# Editing a nanobody against a DUF3990 domain-containing protein

The surface this nanobody covers, on a DUF3990 domain-containing protein from Bacteroidales, includes a helix with hydrophobic and acidic side chains, the long loop that follows it, a lysine-bearing strand and part of another helix. Every structure and binding effect described here comes from computation, not measurement.

Target sequence: MQKEWGDIGMTLYHGTNADFDRISLTIGQRHKDFGRGFYLTPDRKTSVRMAQKKARLFGGTPTLITYELDKAALTSDLKIKRFPKTATVEWLLFIDANRDRKYDLPIHDYDIIIGPIANDGVVLQLTNYREGIYSPEEAARLLQDRYLDQQYYFGTERALRFLHKTNVEIV

Starting nanobody: QLQLVESGGGLVQAGGSLRLSCTASGSTFVMGWFRQGPGKEREFVASILLFDGDTYYVDSVKGRFTISRDNAKNTLYLQMNSLKSEDTAVYYCAAIGVGPGSSGLHWGKGTRVTVSS

Computed backbone of the complex, before any changes:
């Protein structure tokens, strides 16, 4: 049964250890799945776990920030990359390249990337690939039946203009 | 180890065109061009993702340069039109290979482009 929420935008969550008024695209870690940027997930439960993890590891207060993504972003001139919800060779190679700790230069200029989140099992297979234990095809095959949480990456200021904060709560 | 061999550099007048090529010795996931002008640091020019052909360009070359690839020849191209003196540089092919230990960028030796007025 479809909900009666008509014109509301897509609801996305950010789990963190402190609230903030302004999203910074230049402060975050460079060696994340899709590179330096702002990461949201449509799964509230996953974001709550991330907020609690960050607060345990880095101090602060486990904080869930809710954003609405204006659906106009999806029909705009933004450059959007969408991976399948399951692990693929393309996704693995893409996240491996972005997570490289050697000096990296940007390999993409996407405004928004939508795709799976690399969990610990994915990171293990990436390590096995890097060390020559598995081909990228073997690594993807070992992950193909695994459910993976999803994330939305925002890499540019023009993409951020489609995001509107709607709530902040302690979790 | 992934080897990258560039060709096609030369002297060209402003407003002219030139096509660079780069042949890779193995499978790649992303290929691209960087350049280093006199007294400058190496800068990104353009790249192409090999699975779906998505491209991106530094702003200064958008509309003038086109990156493309011939998968059968494992060869990357950079078509450079409407060349300007500021495009004078050594152009380097770069790639991330597919396979164990292929993280990071691998570089060619470069090919020189000189744009005269």
């Amino acid at each position: 049964m479809q909900k009666e929420w008509g014109d509301i935008g897509m609801t996305l969550y950010h789990g963190t250890n402190a609230d903030f008024d302004r999203i910074s695209l230049t402060i975050g870690q460079r060696h994340k799945d899709f590179g330096r940027g702002f990461y949201l997930t449509p799964d509230r439960k996953t974001s709550v776990r991330m907020a609690q993890k960050k607060a345990r590891l880095f101090g602060g207060t486990p904080t869930l920030i809710t954003y609405e993504l204006d659906k106009a972003a999806l029909t705009s001139d933004l450059k959007i990359k969408r991976f399948p919800k399951t692990a693929t060779v393309e996704w693995l190679l893409f996240i491996d390249a972005n997570r490289d700790r050697k000096y990296d230069l940007p390999i993409h200029d996407y405004d928004i990337i939508i795709g799976p989140i690399a969990n610990d099992g994915v990171v293990l297979q990436l390590t096995n690939y890097r060390e020559g234990i598995y081909s990228p095809e073997e690594a993807a095959r070992l992950l193909q039946d695994r459910y993976l949480d999803q994330q939305y990456y925002f890499g540019t200021e023009r993409a951020l203009r489609f995001l509107h904060k709607t709530n902040v709560e302690i979790v | 180890q992934l080897q990258l061999v560039e060709s096609g550099g030369g002297l060209v007048q402003a407003g002219g065109s030139l096509r660079l090529s780069c042949t890779a010795s193995g499978s790649t996931f992303v290929m691209g061009w960087f350049r280093q002008g006199p007294g400058k640091e190496r800068e990104f020019v353009a790249s192409i993702l090999l699975f779906d052909g998505d491209t991106y360009y530094v702003d200064s070359v958008k509309g003038r340069f086109t990156i493309s690839r011939d998968n059968a020849k494992n060869t990357l191209y950079l078509q450079m039109n409407s060349l300007k003196s500021e495009d004078t540089a050594v152009y380097y092919c770069a790639a991330i290979g597919v396979g164990p230990g292929s993280s990071g960028l691998h570089w060619g030796k470069g090919t020189r482009v000189t744009v005269s007025s």

Residues are numbered sequentially along each chain, without an antibody numbering scheme. Each mutant is made from, and compared with, the best design so far, called the baseline.

1. What does Y to S at position 56 do? Computed binding goes down, and the edit is dropped. The tyrosine lies along the target loop from P106 to D109. Serine makes hydrogen bonds to target K79 and D109 but gives up P106 and I107. Although new contacts also appear elsewhere, they apparently fail to replace the ring's broad packing.

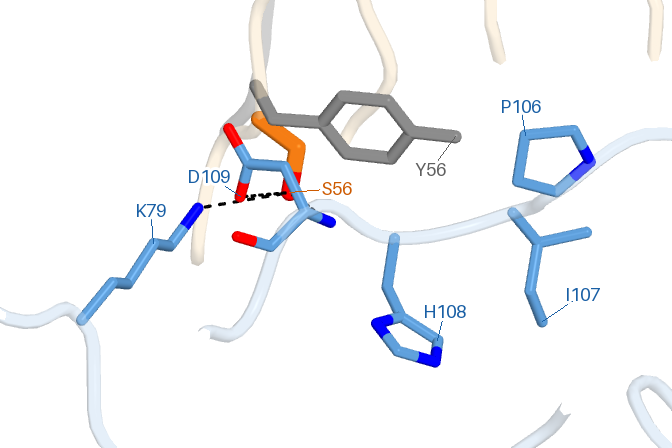
Y to S at position 56, with the old side chain gray, the new one orange, and target K79 and P106 to D109 blue. The close-ups each come from a single predicted structure, whose polar contacts are dashed; the discussion ignores those that don't recur across predictions.

2. How does F to M at position 29 fare? It is predicted to destabilize the complex greatly, so F29 stays. The phenylalanine rests against L93 and F94 of the target helix, whereas the mutant cannot be placed reliably. Methionine is also hydrophobic, but its flexible chain may be a poor substitute for a flat ring.

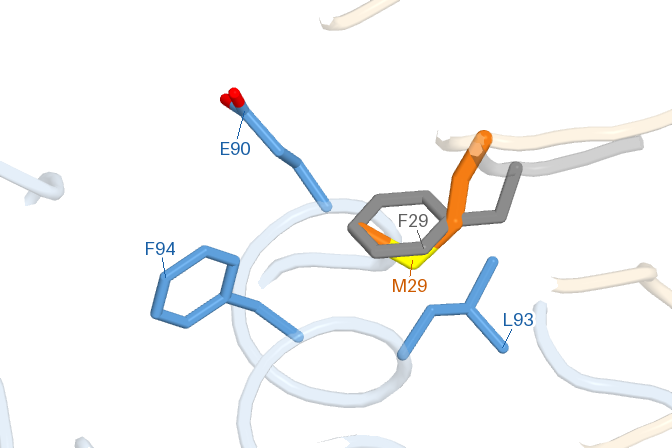
F to M at position 29, beside target E90, L93 and F94.

3. What follows from F to L at position 51? Computed binding falls sharply, and the baseline stands. Binder F51 packs against target E90 and L93 on the same helix. With leucine, no dependable binding arrangement emerges, perhaps because the smaller, branched side chain covers too little of that surface.

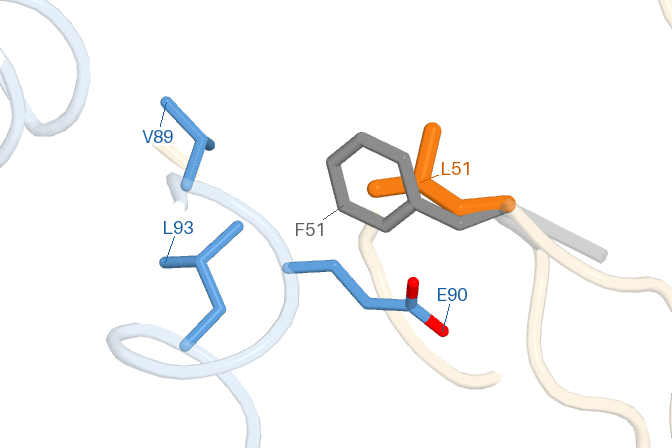
F to L at position 51, overlaid on the baseline pose near target V89, E90 and L93.

4. Does P to W at position 100 make a difference? Computed binding is essentially unchanged, so proline remains. It touches target G132, while tryptophan also packs against E131 and forms a hydrogen bond with its backbone. These added contacts bring no evident benefit.

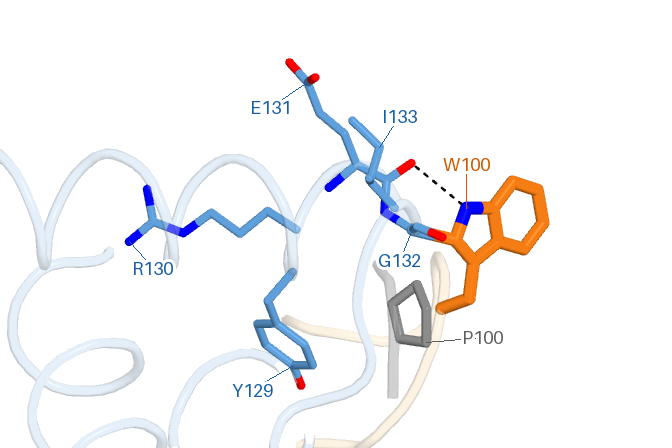
P to W at position 100, with target Y129 to I133.

5. What about L to R at position 49? A large destabilization is predicted, and the edit is discarded. Leucine sits against the ring of target Y110, and the mutant's placement is uncertain. A long, charged side chain probably suits this largely nonpolar spot poorly.

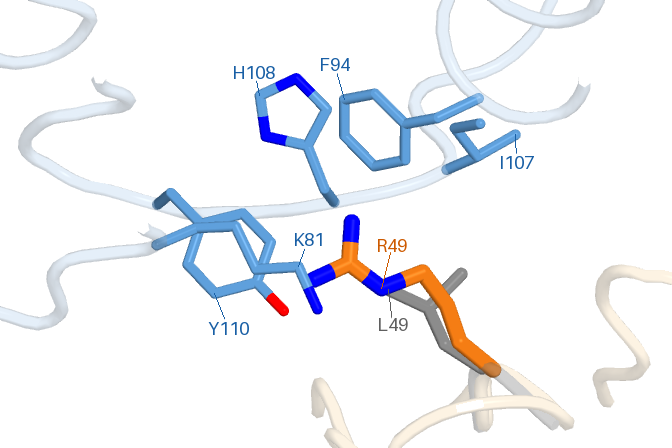
L to R at position 49, overlaid on the baseline pose near target F94, I107 and Y110.

6. What happens with F to L at position 29? Computed binding goes down steeply, leaving the baseline in place. No trustworthy pose shows leucine taking over the ring's contacts with target L93 and F94. Together with the methionine mutant, this suggests that hydrophobicity alone is insufficient here.

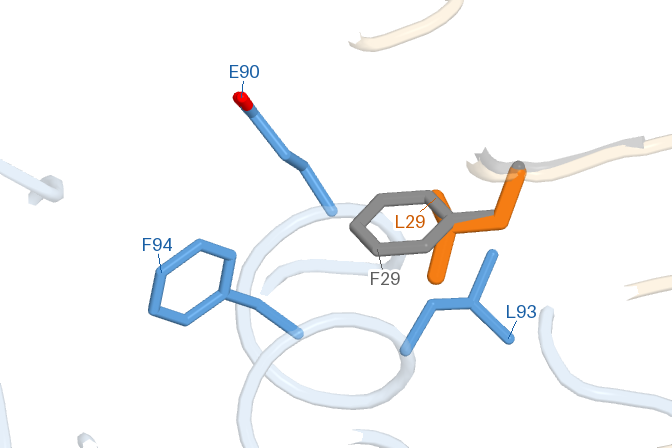
F to L at position 29, overlaid on the baseline pose near target E90, L93 and F94.

7. How does the complex respond to D to N at position 54? The edit is predicted to stabilize it, and this mutant becomes the baseline. Both side chains pack against target Y110, but the hydrogen bond moves from Y110 to target K79. Binder D52 now bonds to Y110 and binder I96 meets target L105, while binder L49 loses its packing with Y110. Removing a negative charge near target D109 may ease repulsion.

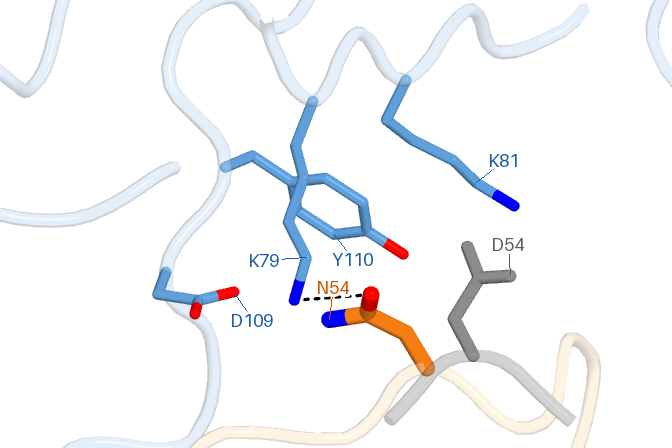
D to N at position 54, among target K79, K81, D109 and Y110.

8. With N54 in the binder, what does Y to S at position 56 do? Computed binding drops markedly, so tyrosine is retained. Serine forms hydrogen bonds to the side chain and backbone of target D109 but loses the ring's contacts with P106 and H108. In both backgrounds, covering this loop seems worth more than adding polar bonds to it.

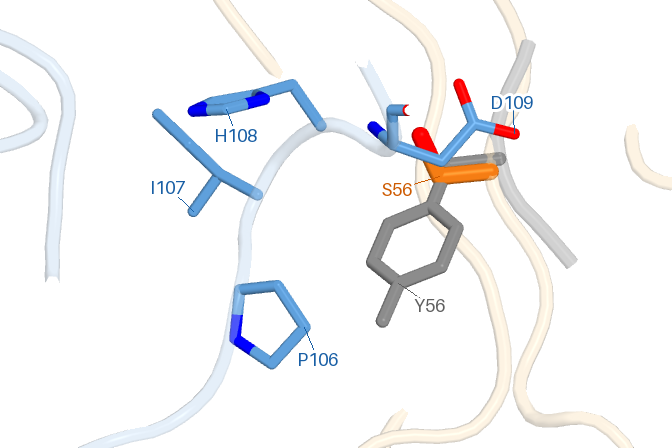
Y to S at position 56, against target P106 to D109.

9. What is the effect of F to Y at position 29? It is predicted to destabilize the complex and is not kept. Both rings contact target L93, F94 and A97, so the contacts do not explain the loss. One possibility is the cost of burying a hydroxyl group in a nonpolar patch.

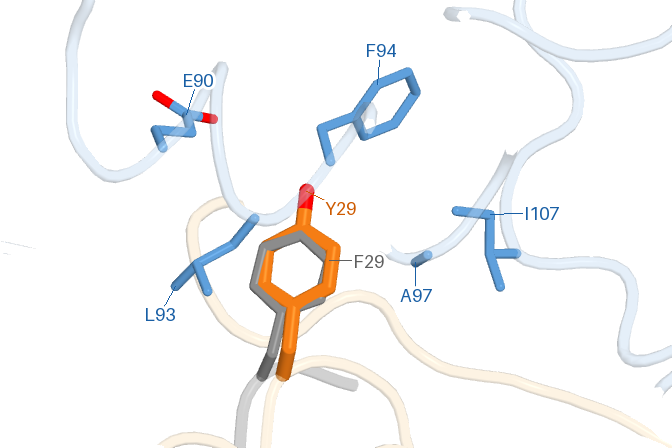
F to Y at position 29, near target L93, F94 and A97.

10. What comes of pairing F to K at position 51 with L to S at position 105? Computed binding goes far down, and neither edit is kept. In the baseline, binder F51 meets target E90 and L93, and binder L105 meets the target's Y103 and L105. The mutant has no reliable pose. Both edits remove hydrophobic surface, and either could be responsible.

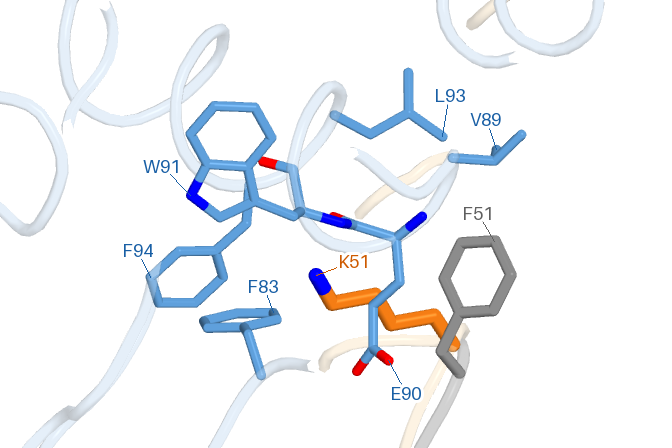
F to K at position 51, overlaid on the baseline pose near target V89, E90 and L93.

11. And L to K at position 49 together with F to D at position 51? The pair is predicted to destabilize the complex severely and is set aside. Binder L49 only grazes target F94, I107 and Y110, while F51 lies against E90 and L93. The mutant's placement is unresolved. Charges beside nonpolar groups, or an acid beside target E90, could be costly, but the effects cannot be separated.

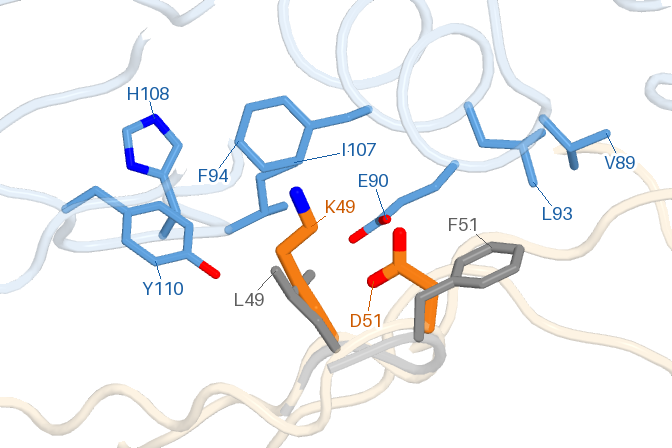
L to K at position 49 and F to D at position 51, overlaid on the baseline pose near target E90, L93, F94 and Y110.

12. Where does D to P at position 52 lead? To a steep fall in computed binding, so aspartate stays. Although close to the like charge of target E90, it forms a salt bridge with K81 and a hydrogen bond with Y110. Proline's side chain can make neither and restricts the backbone, which may explain why no clear pose is found.

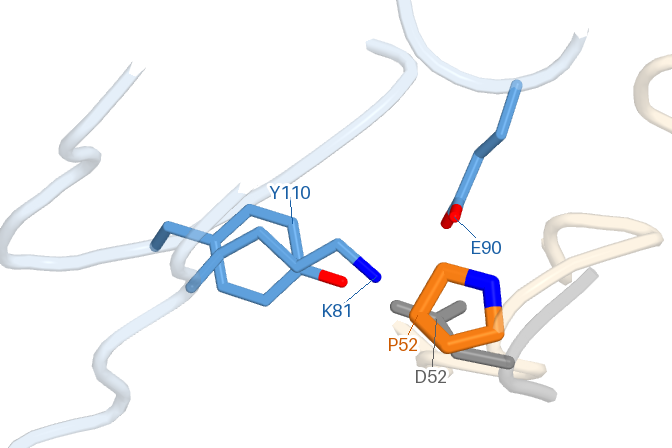
D to P at position 52, overlaid on the baseline pose near target K81, E90 and Y110.

13. How does S to R at position 103 fare? Computed binding goes up greatly, making this the new baseline. Serine only brushes target Y129 and R130. Arginine packs against both and forms salt bridges with target D96 and D100, which apparently outweigh the nearby positive charge of R130. Binder L49 also regains its packing with target Y110, and binder N54 adds a hydrogen bond to target D109.

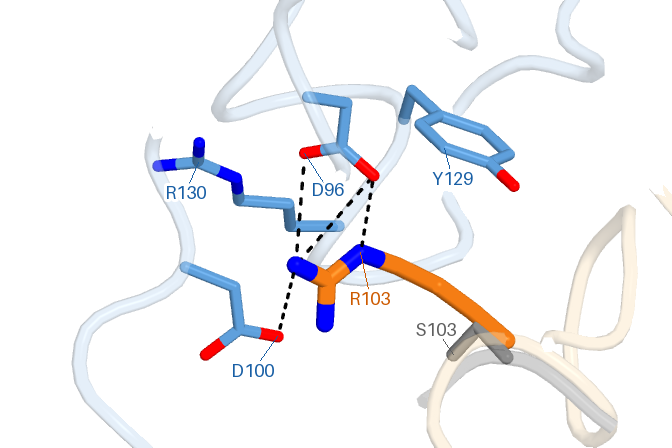
S to R at position 103, among target D96, D100, Y129 and R130.

14. What does F to R at position 51 bring? It is predicted to destabilize the complex strongly and is dropped. Arginine still touches target E90, without a salt bridge, but loses L93. Hydrogen bonds from binder S47 to target P106 and binder N54 to target D109 also disappear, though N54 gains one to Y110. A neighboring acid seems insufficient to make this a site for positive charge.

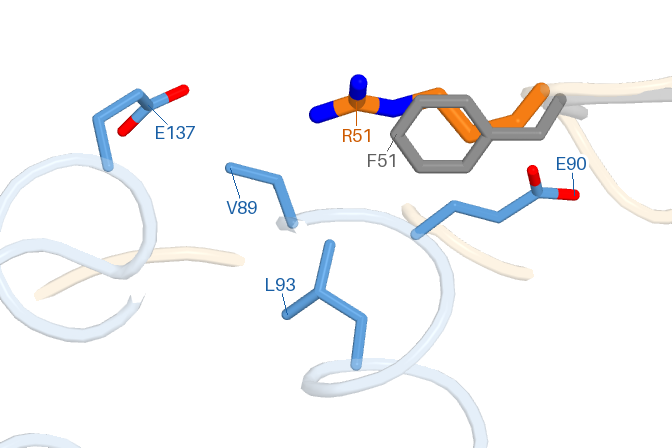
F to R at position 51, with target V89, E90, L93 and E137.

15. What about F to Y at position 51? Computed binding holds about level, and the baseline keeps phenylalanine. Tyrosine preserves the packing against target E90 and L93. The aromatic ring appears to be what matters, and a hydroxyl is tolerated here better than at position 29.

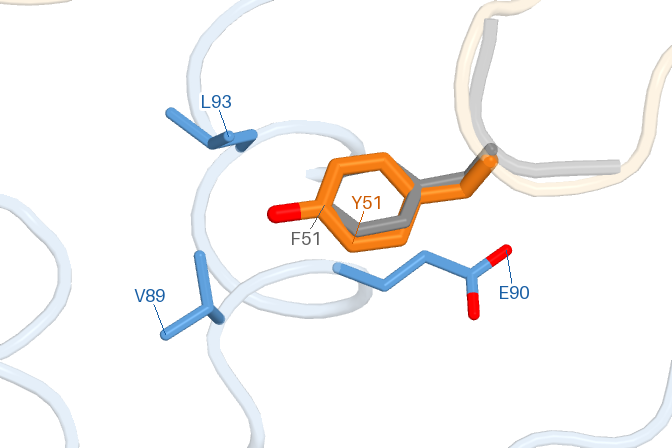
F to Y at position 51, beside target V89, E90 and L93.

16. What results from L to V at position 50 combined with L to Q at position 105? The pair is predicted to stabilize the complex, and both edits enter the baseline. Neither residue at position 50 makes a consistent target contact. Binder L105 touches target Y103, whereas glutamine lies along target Y103, D104 and L105, with hydrogen bonds to the backbone of the latter two. Binder F34 also gains contact with D104. The backbone bonds are a plausible cause, but neither edit is tested alone.

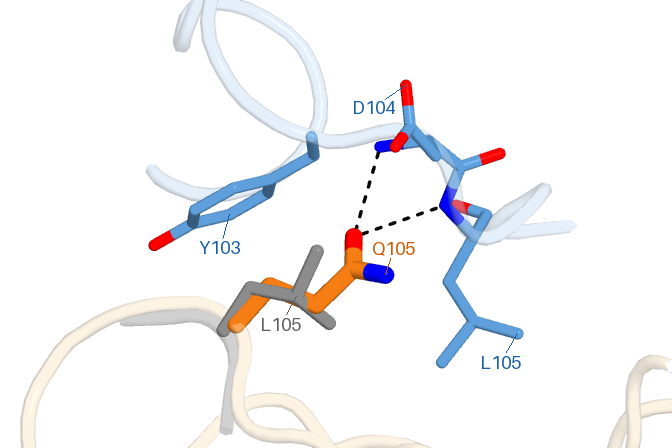
L to Q at position 105, against target Y103, D104 and L105.

The best design overall carries D to N at position 54, S to R at position 103, L to V at position 50 and L to Q at position 105. Its computed binding is far above that of the starting nanobody, and its interface is predicted with confidence.

Final nanobody: QLQLVESGGGLVQAGGSLRLSCTASGSTFVMGWFRQGPGKEREFVASILVFDGNTYYVDSVKGRFTISRDNAKNTLYLQMNSLKSEDTAVYYCAAIGVGPGSRGQHWGKGTRVTVSS

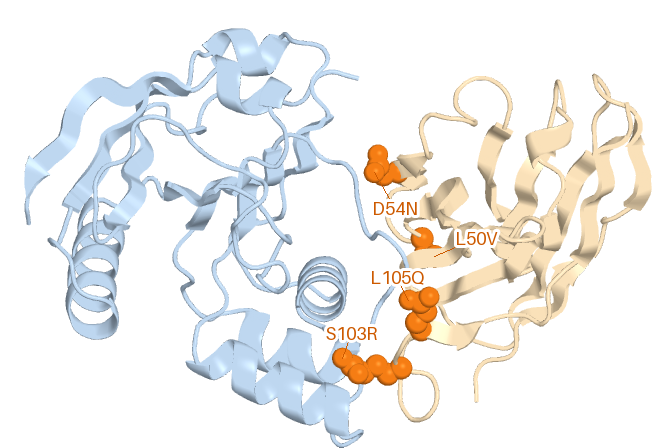
The whole final complex, with the target pale blue, the binder pale orange and side chains that differ from the start as orange spheres.

Against this target, the predictions favor an interface carried by aromatic binder residues: phenylalanine at 29 against target L93, F94 and A97, phenylalanine or tyrosine at 51 against E90 and L93, and tyrosine at 56 along the loop. Around these, they favor leucine at 49 beside target Y110, aspartate at 52 paired with K81, neutral asparagine at 54 bonding to K79 and D109, and arginine at 103 reaching D96 and D100. Glutamine at 105, bonded to the loop backbone, is favored in combination with valine at 50. They argue against nonaromatic replacements for the rings, a hydroxyl on the ring at 29, charge at 49 or 51, and proline at 52.